A binder for this site on the HTH domain protein from the Terrabacteria group must cover a chemically mixed surface. Hydrophobic side chains lie among lysine and glutamates on a helix, beside short strands and the two ends of the chain. The problem is to match nonpolar patches without stranding polar groups away from water.

The target sequence is MNVGLNKTEKKVIELLIENPSMTSIELSEKIGVTKRTIERAFKSLQEKEMIERIGSKRDVNWIVAR

The starting antibody Fv is VH: QVQLLESGGGLVQPGRSLRLSCAASGFTSNNRGDHWVRQPPGKGLEWVSGSMEVIGYTVYADSVKGRFTISRDSAKNSLHLQMNSLRVEDTALYYCAKNGRSRSSGSSTSRGMDIWGQGTMVTVSS VL: AIRMTQSPSSLSASVGDRVTITCRASQSIGNFVNWYQQKPGKAPNLLIYAAGLLKSGVPSRFSGSGSGTDFTLTISSLQPEDFATYYCQQDFRGPQTFGGGTKVEIK

Modelled complex:
Amino acid sequence: MNVGLNKTEKKVIELLIENPSMTSIELSEKIGVTKRTIERAFKSLQEKEMIERIGSKRDVNWIVAR
Amino acid sequence: QVQLLESGGGLVQPGRSLRLSCAASGFTSNNRGDHWVRQPPGKGLEWVSGSMEVIGYTVYADSVKGRFTISRDSAKNSLHLQMNSLRVEDTALYYCAKNGRSRSSGSSTSRGMDIWGQGTMVTVSS
Amino acid sequence: AIRMTQSPSSLSASVGDRVTITCRASQSIGNFVNWYQQKPGKAPNLLIYAAGLLKSGVPSRFSGSGSGTDFTLTISSLQPEDFATYYCQQDFRGPQTFGGGTKVEIK
């Protein structure tokens, strides 16, 4: 089943493909949106099965579905 | 379950072009990675190119950049590799592959190329 | 591109042996290593992803470990069906790259 991504979600995926360890703060600074907006994008991307949280609370990486 | 079948291989002279196709049977989606991987006879695996349709992302190995173009035809559920300016060193068995999804140990996504075709042979020789 | 140096290039072992294959990345890549098995005339099969996660259906005698630059694939007790060539592969950053492979042969 195909998914649709908004502009912020696409930018998040593009950055995580290049650096899976980027934090929500780093993504918010790079994209130019609030940290809260990034965290909503993470939730949406998880629901769309585009990313998955891996690791502990301290060492979280976001795995992009490829 | 998805199955992949490559086609379009053959014998061509250096400098010529060839277009490979990879037909997928079964359900696919635009959020999975697509890949071309080649293997020269008797040698190891070499990643050639990848794409992810949902974001329009493509990437190429340095050895093929500028000569090869990966593309996807979502209407036909097929992946393609346009190979221009072929060289003898491009001789290989070409596989298409896709990232799969594993649901083990609570994971809903996985990395790695989980689904492979059987390959199509490309021979570049004068 | 990130180089993956795999060793040994080949080894001979007996059924029941413990086999360890190593892979070193030219830069730190976290846990972004996958391992594949390939038998002659066949496409590769994914065994391990994310350095240590076993793909569904792969026997538990296979395990992976490592983080950063140094990674291992271990077969705890080699079986007749395990004679094959094994590849590591990084998916940390495109272009992705494979190791040179390790051929495991019967002694």

H: and L: mark its heavy and light chains, target residues have no prefix, and numbering is sequential along each chain. Every structure and outcome here is a computed view of the interface, not a laboratory measurement. Each mutant is made from the best design so far, the parent, and compared with it.

The first mutant is H:Y57M + H:S108R. In CDR-H2, H:Y57 rests on the helix residue I17, while H:S108 in CDR-H3 has no lasting contact. The pair is predicted to leave the interaction unchanged, and the parent stays. Methionine still covers I17, suggesting that a flexible nonpolar chain can replace the ring, and the arginine only grazes E52.

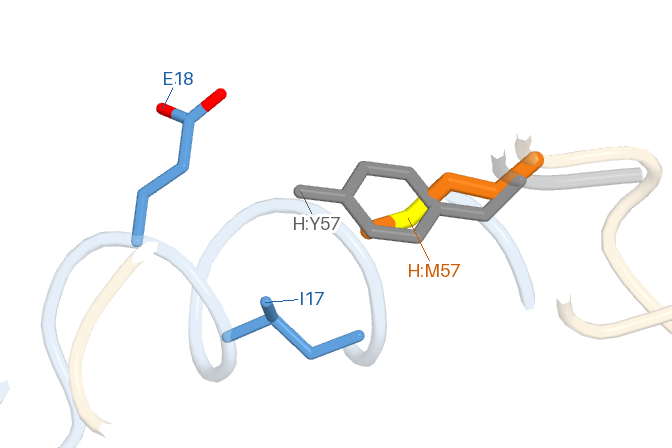
H:Y57M near I17 and E18, with the old side chain gray, the new one orange and target residues blue. In every panel, a dashed line is a polar contact in that particular model; the text counts only contacts that most of the models share.

L:F92H alters a CDR-L3 ring that lies against P20. This mutant is expected to bind about as strongly as the parent and is not kept. Histidine also meets P20, plausibly because either flat ring can sit against proline.

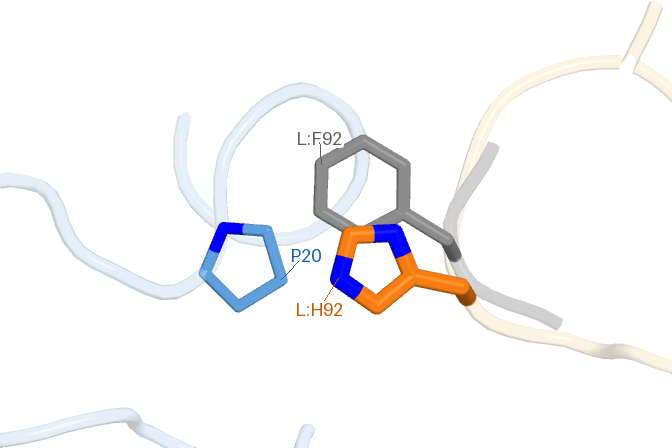
L:F92H beside P20.

H:G33F adds a side chain in CDR-H1, where glycine only brushes the terminal residue R66. It tends to improve predicted binding and becomes the parent. The phenyl ring touches both I17 and R66, probably filling vacant space between them, and H:R32 and H:R111 gain contacts with A65 and R66, respectively.

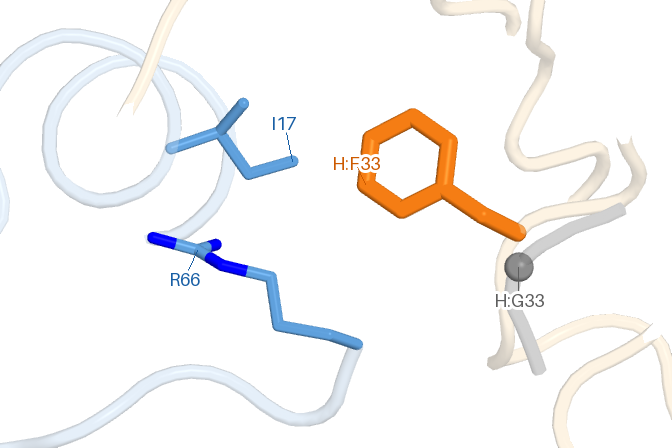
H:G33F with I17 and R66.

L:F92Y returns to the ring on P20, whose backbone now hydrogen-bonds to R66. Versus the parent, this mutant is predicted to be an equally good binder, and it is set aside. Tyrosine keeps both contacts, with no evident partner for its hydroxyl.

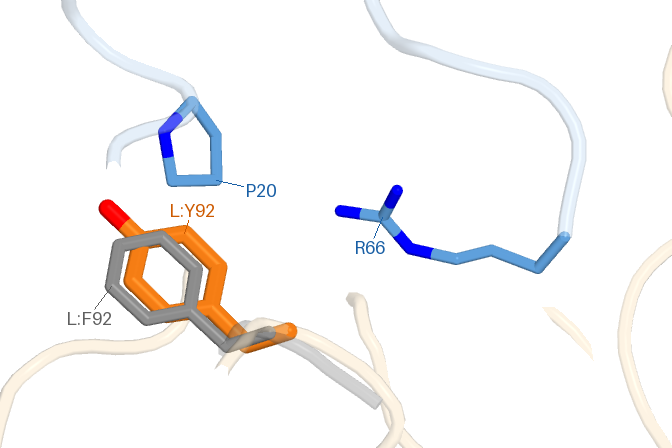
L:F92Y with P20 and R66.

H:F33N + H:S108N replaces the ring touching I17 and R66, along with the unengaged serine. Owing to this pair, the modelled complex weakens, so the parent stands. H:N33 retains R66 and hydrogen-bonds to the A65 backbone but leaves I17, while H:N108 hardly reaches E52. Lost nonpolar cover is a likely cause, though the mutations are not separated.

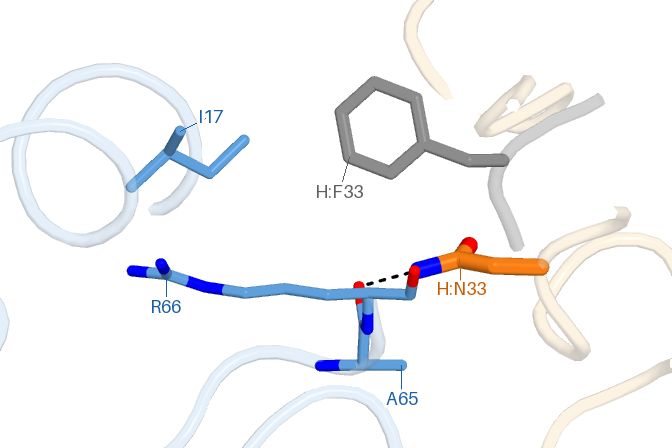
H:F33N with I17, A65 and R66.

H:S29D + H:R32E puts two acids in CDR-H1. The serine skims M1 and N2; the arginine hydrogen-bonds to the E49 backbone and lies against A65 and R66. Where both changes are made, predicted affinity slips, and the pair is dropped. H:D29 gains packing and a hydrogen bond at M1, but H:E32 disengages, perhaps too short and repelled by E49.

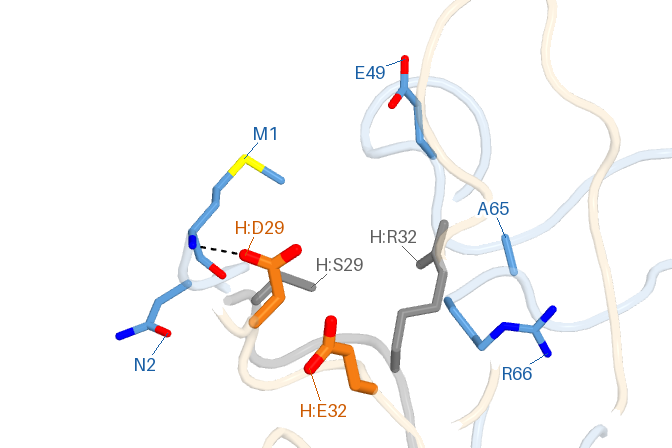
H:S29D + H:R32E with M1, N2, E49, A65 and R66.

L:F32L shrinks a CDR-L1 residue that contacts I63 and R66. The change is predicted to strengthen the interaction and is carried forward. Leucine keeps only I63, while H:S110 now engages R66 and H:M52 reaches M50. Other contacts with R66 lapse, so the smaller side chain may let the interface settle differently.

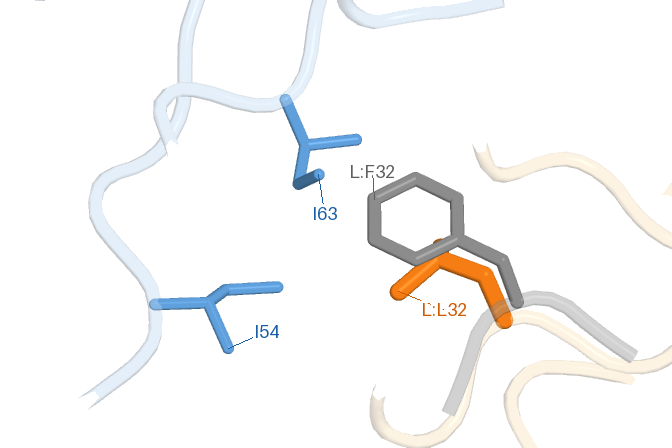
L:F32L with I54 and I63, the old binder overlaid on the new pose.

H:F27D changes the CDR-H1 ring that sits on M1. The mutant is predicted to bind less strongly and is discarded. Aspartate finds no stable partner, and H:S29 and H:N30 lose their hydrogen bonds to M1 and N2. The ring appears to help hold the target's N-terminus against this loop.

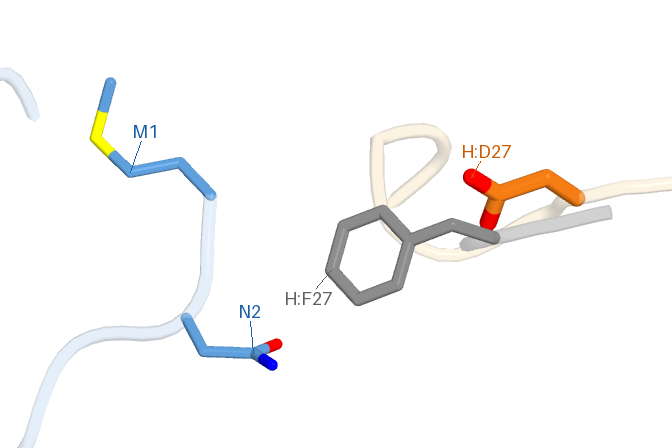
H:F27D near M1 and N2.

L:D91Y replaces a CDR-L3 aspartate in marginal contact with R66. It tends to worsen computed binding and is not retained. The tyrosine's backbone hydrogen-bonds to R66, but H:M52 leaves M50 and L:G94 loses its backbone bond with I17. Either added bulk or lost charge could be responsible.

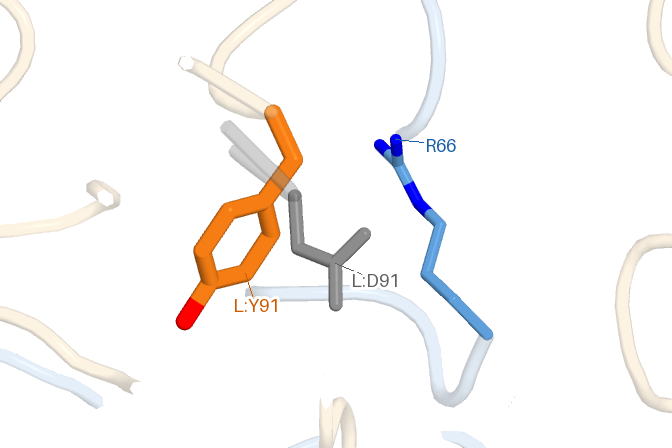
L:D91Y beside R66.

L:D91N swaps the same peripheral aspartate for a neutral residue of similar size. Versus the parent, it is expected to be the weaker binder, and aspartate stays. New hydrogen bonds to R66 form from L:N91, L:F92 and H:N99, yet the M50 contact again disappears. Since both replacements remove a negative charge near R66, electrostatic attraction is the simpler inference.

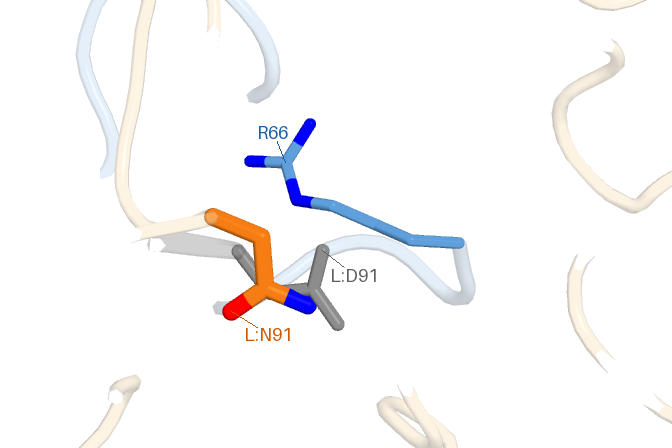
L:D91N beside R66.

H:I55V + L:F92Y combines a CDR-H2 residue on K10 and I13 with the ring now touching P20, N61 and I63. With this pair the complex is expected to strengthen, and both mutations enter the parent. Valine adds E14 to the helix contacts, and tyrosine hydrogen-bonds to N61. Its hydroxyl may now have a partner it lacked in the earlier parent, but neither mutation is tested alone in this background.

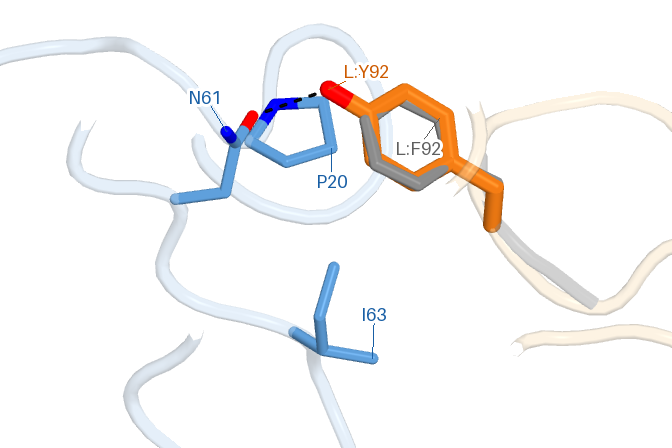
L:F92Y with P20, N61 and I63.

H:V54Y + H:S110V changes a CDR-H2 valine on V3 and L5, and a serine that touches R66 and hydrogen-bonds to its backbone. Modelled affinity falls, leaving the parent in place. Tyrosine trades V3 for M50, H:V110 loses R66, and H:R111 comes close to that like charge. H:F27 and H:N30 also release M1 and N2. Crowding and the missing hydroxyl could both contribute.

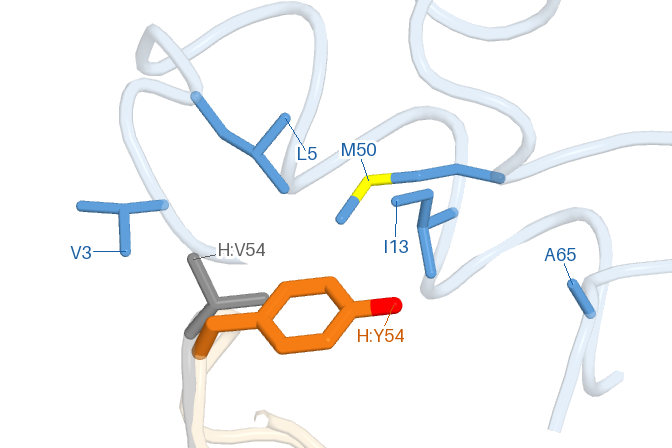
H:V54Y with V3, L5, I13, M50 and A65.

H:S107R lengthens a CDR-H3 residue at the fringe of E52. It is predicted to leave the interaction as it was and is passed over. Arginine likewise only grazes E52, so the opposite charges seem not to pair. Elsewhere, L:D91 forms a salt bridge with R66 as H:R32 leaves it.

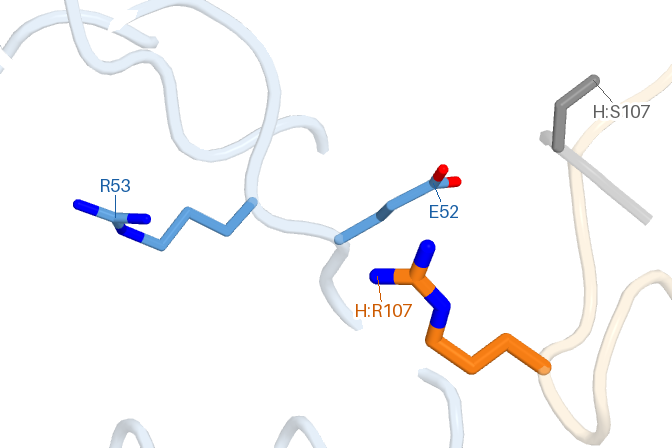
H:S107R near E52 and R53, the old binder overlaid on the new pose.

H:S104N + L:G30V alters positions in CDR-H3 and CDR-L1, neither in regular contact with the target. This mutant is predicted to bind more strongly and becomes the parent. H:N104 remains unengaged, whereas L:V30 meets the strand residue I54. Extra hydrophobic burial is a plausible explanation, although the asparagine's share is unknown.

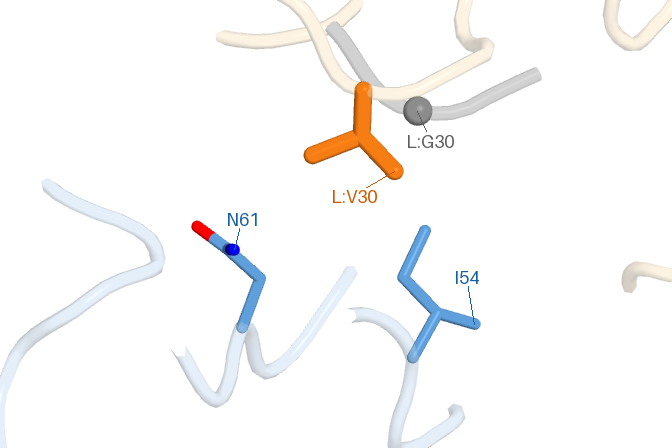
L:G30V with I54 and N61.

H:N99D places a charge on a CDR-H3 residue lying against R66. It tends to worsen predicted binding and is rejected. A salt bridge with R66 forms, but H:F33 loses its backbone hydrogen bond to that residue and H:M52 shifts from M50 to V64. The ion pair may not repay these losses and the cost of desolvating a carboxylate.

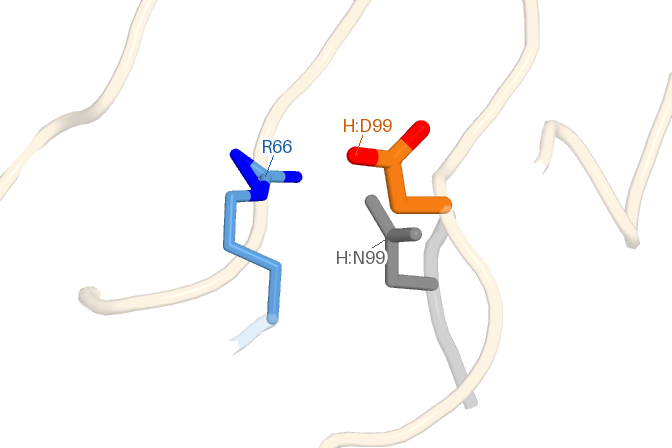
H:N99D beside R66.

H:V55I + H:N99D restores isoleucine where valine touches K10, I13 and E14, and again changes the asparagine on R66. Versus the parent, this is computed to be the weaker binder, and it goes no further. Isoleucine keeps all three contacts, while the same salt bridge and the same losses recur. H:N99D could account for the result, so little is learned about position 55.

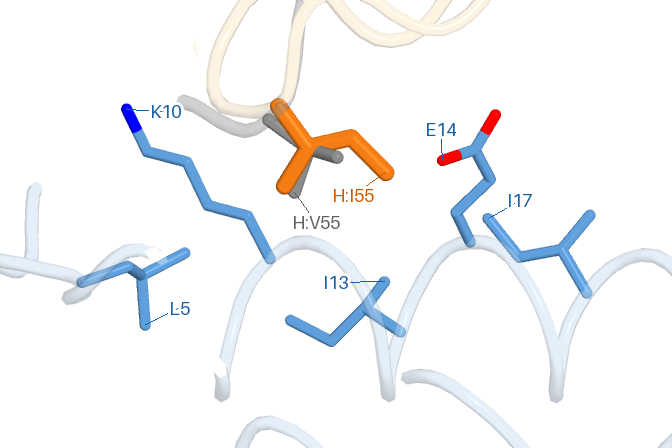
H:V55I with L5, K10, I13, E14 and I17.

H:T109L enlarges a CDR-H3 residue that scarcely touches E52. The modelled complex holds about as well as before, and the parent is kept. Leucine reaches E49, I51, E52 and A65, and its backbone hydrogen-bonds to E52 and R66. The contacts do not explain why this brings no gain.

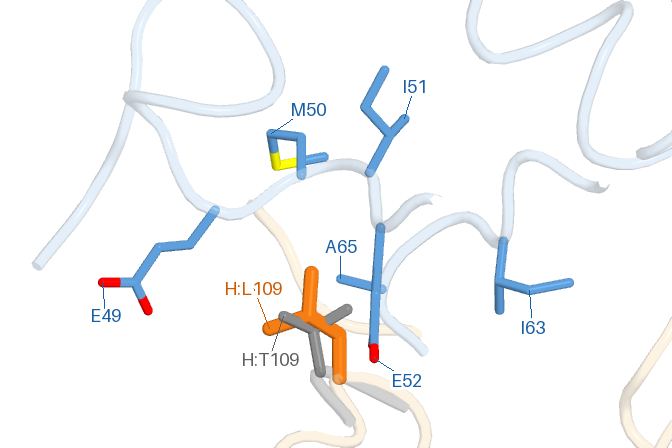
H:T109L with E49, M50, I51, E52, I63 and A65.

The best design carries H:G33F, H:I55V, H:S104N, L:G30V, L:F32L and L:F92Y. It is predicted to bind far better than the start, with a confidently modelled interface.

Its sequences are VH: QVQLLESGGGLVQPGRSLRLSCAASGFTSNNRFDHWVRQPPGKGLEWVSGSMEVVGYTVYADSVKGRFTISRDSAKNSLHLQMNSLRVEDTALYYCAKNGRSRNSGSSTSRGMDIWGQGTMVTVSS VL: AIRMTQSPSSLSASVGDRVTITCRASQSIVNLVNWYQQKPGKAPNLLIYAAGLLKSGVPSRFSGSGSGTDFTLTISSLQPEDFATYYCQQDYRGPQTFGGGTKVEIK

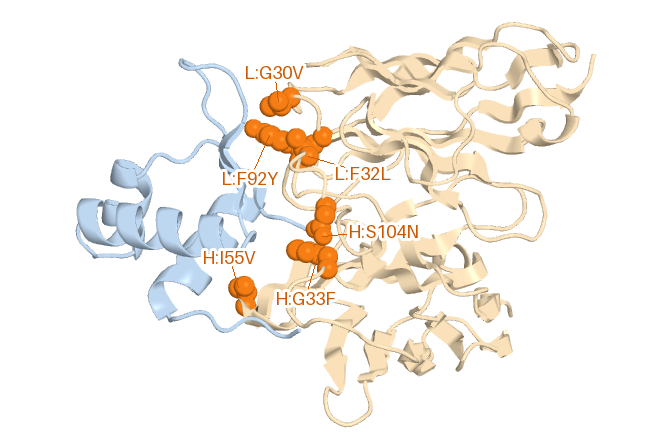
The final complex, with the target pale blue, the binder pale orange and side chains that differ from the start as orange spheres.

The predictions favor nonpolar side chains fitted to this target's hydrophobic patches: an aromatic ring at H:33 between I17 and R66, another at H:27 on M1, and leucine over phenylalanine at L:32 on I63. Small branched residues at L:30 on I54, H:54 on L5 and H:55 on the helix also appear suitable, though that evidence comes from paired mutations. L:92 accepts several rings against P20, with tyrosine able to hydrogen-bond to N61.

Around R66, the predictions favor aspartate at L:91 but neutral asparagine at H:99, and preserving the backbone bond from H:F33. They argue against acid at H:27 and, less directly, against acid at H:32 or the combination of a bulky H:54 and a nonpolar H:110. Arginines at the edge of E52 offer no evident benefit, and a new salt bridge or hydrogen bond is no assurance of better predicted binding when existing contacts give way.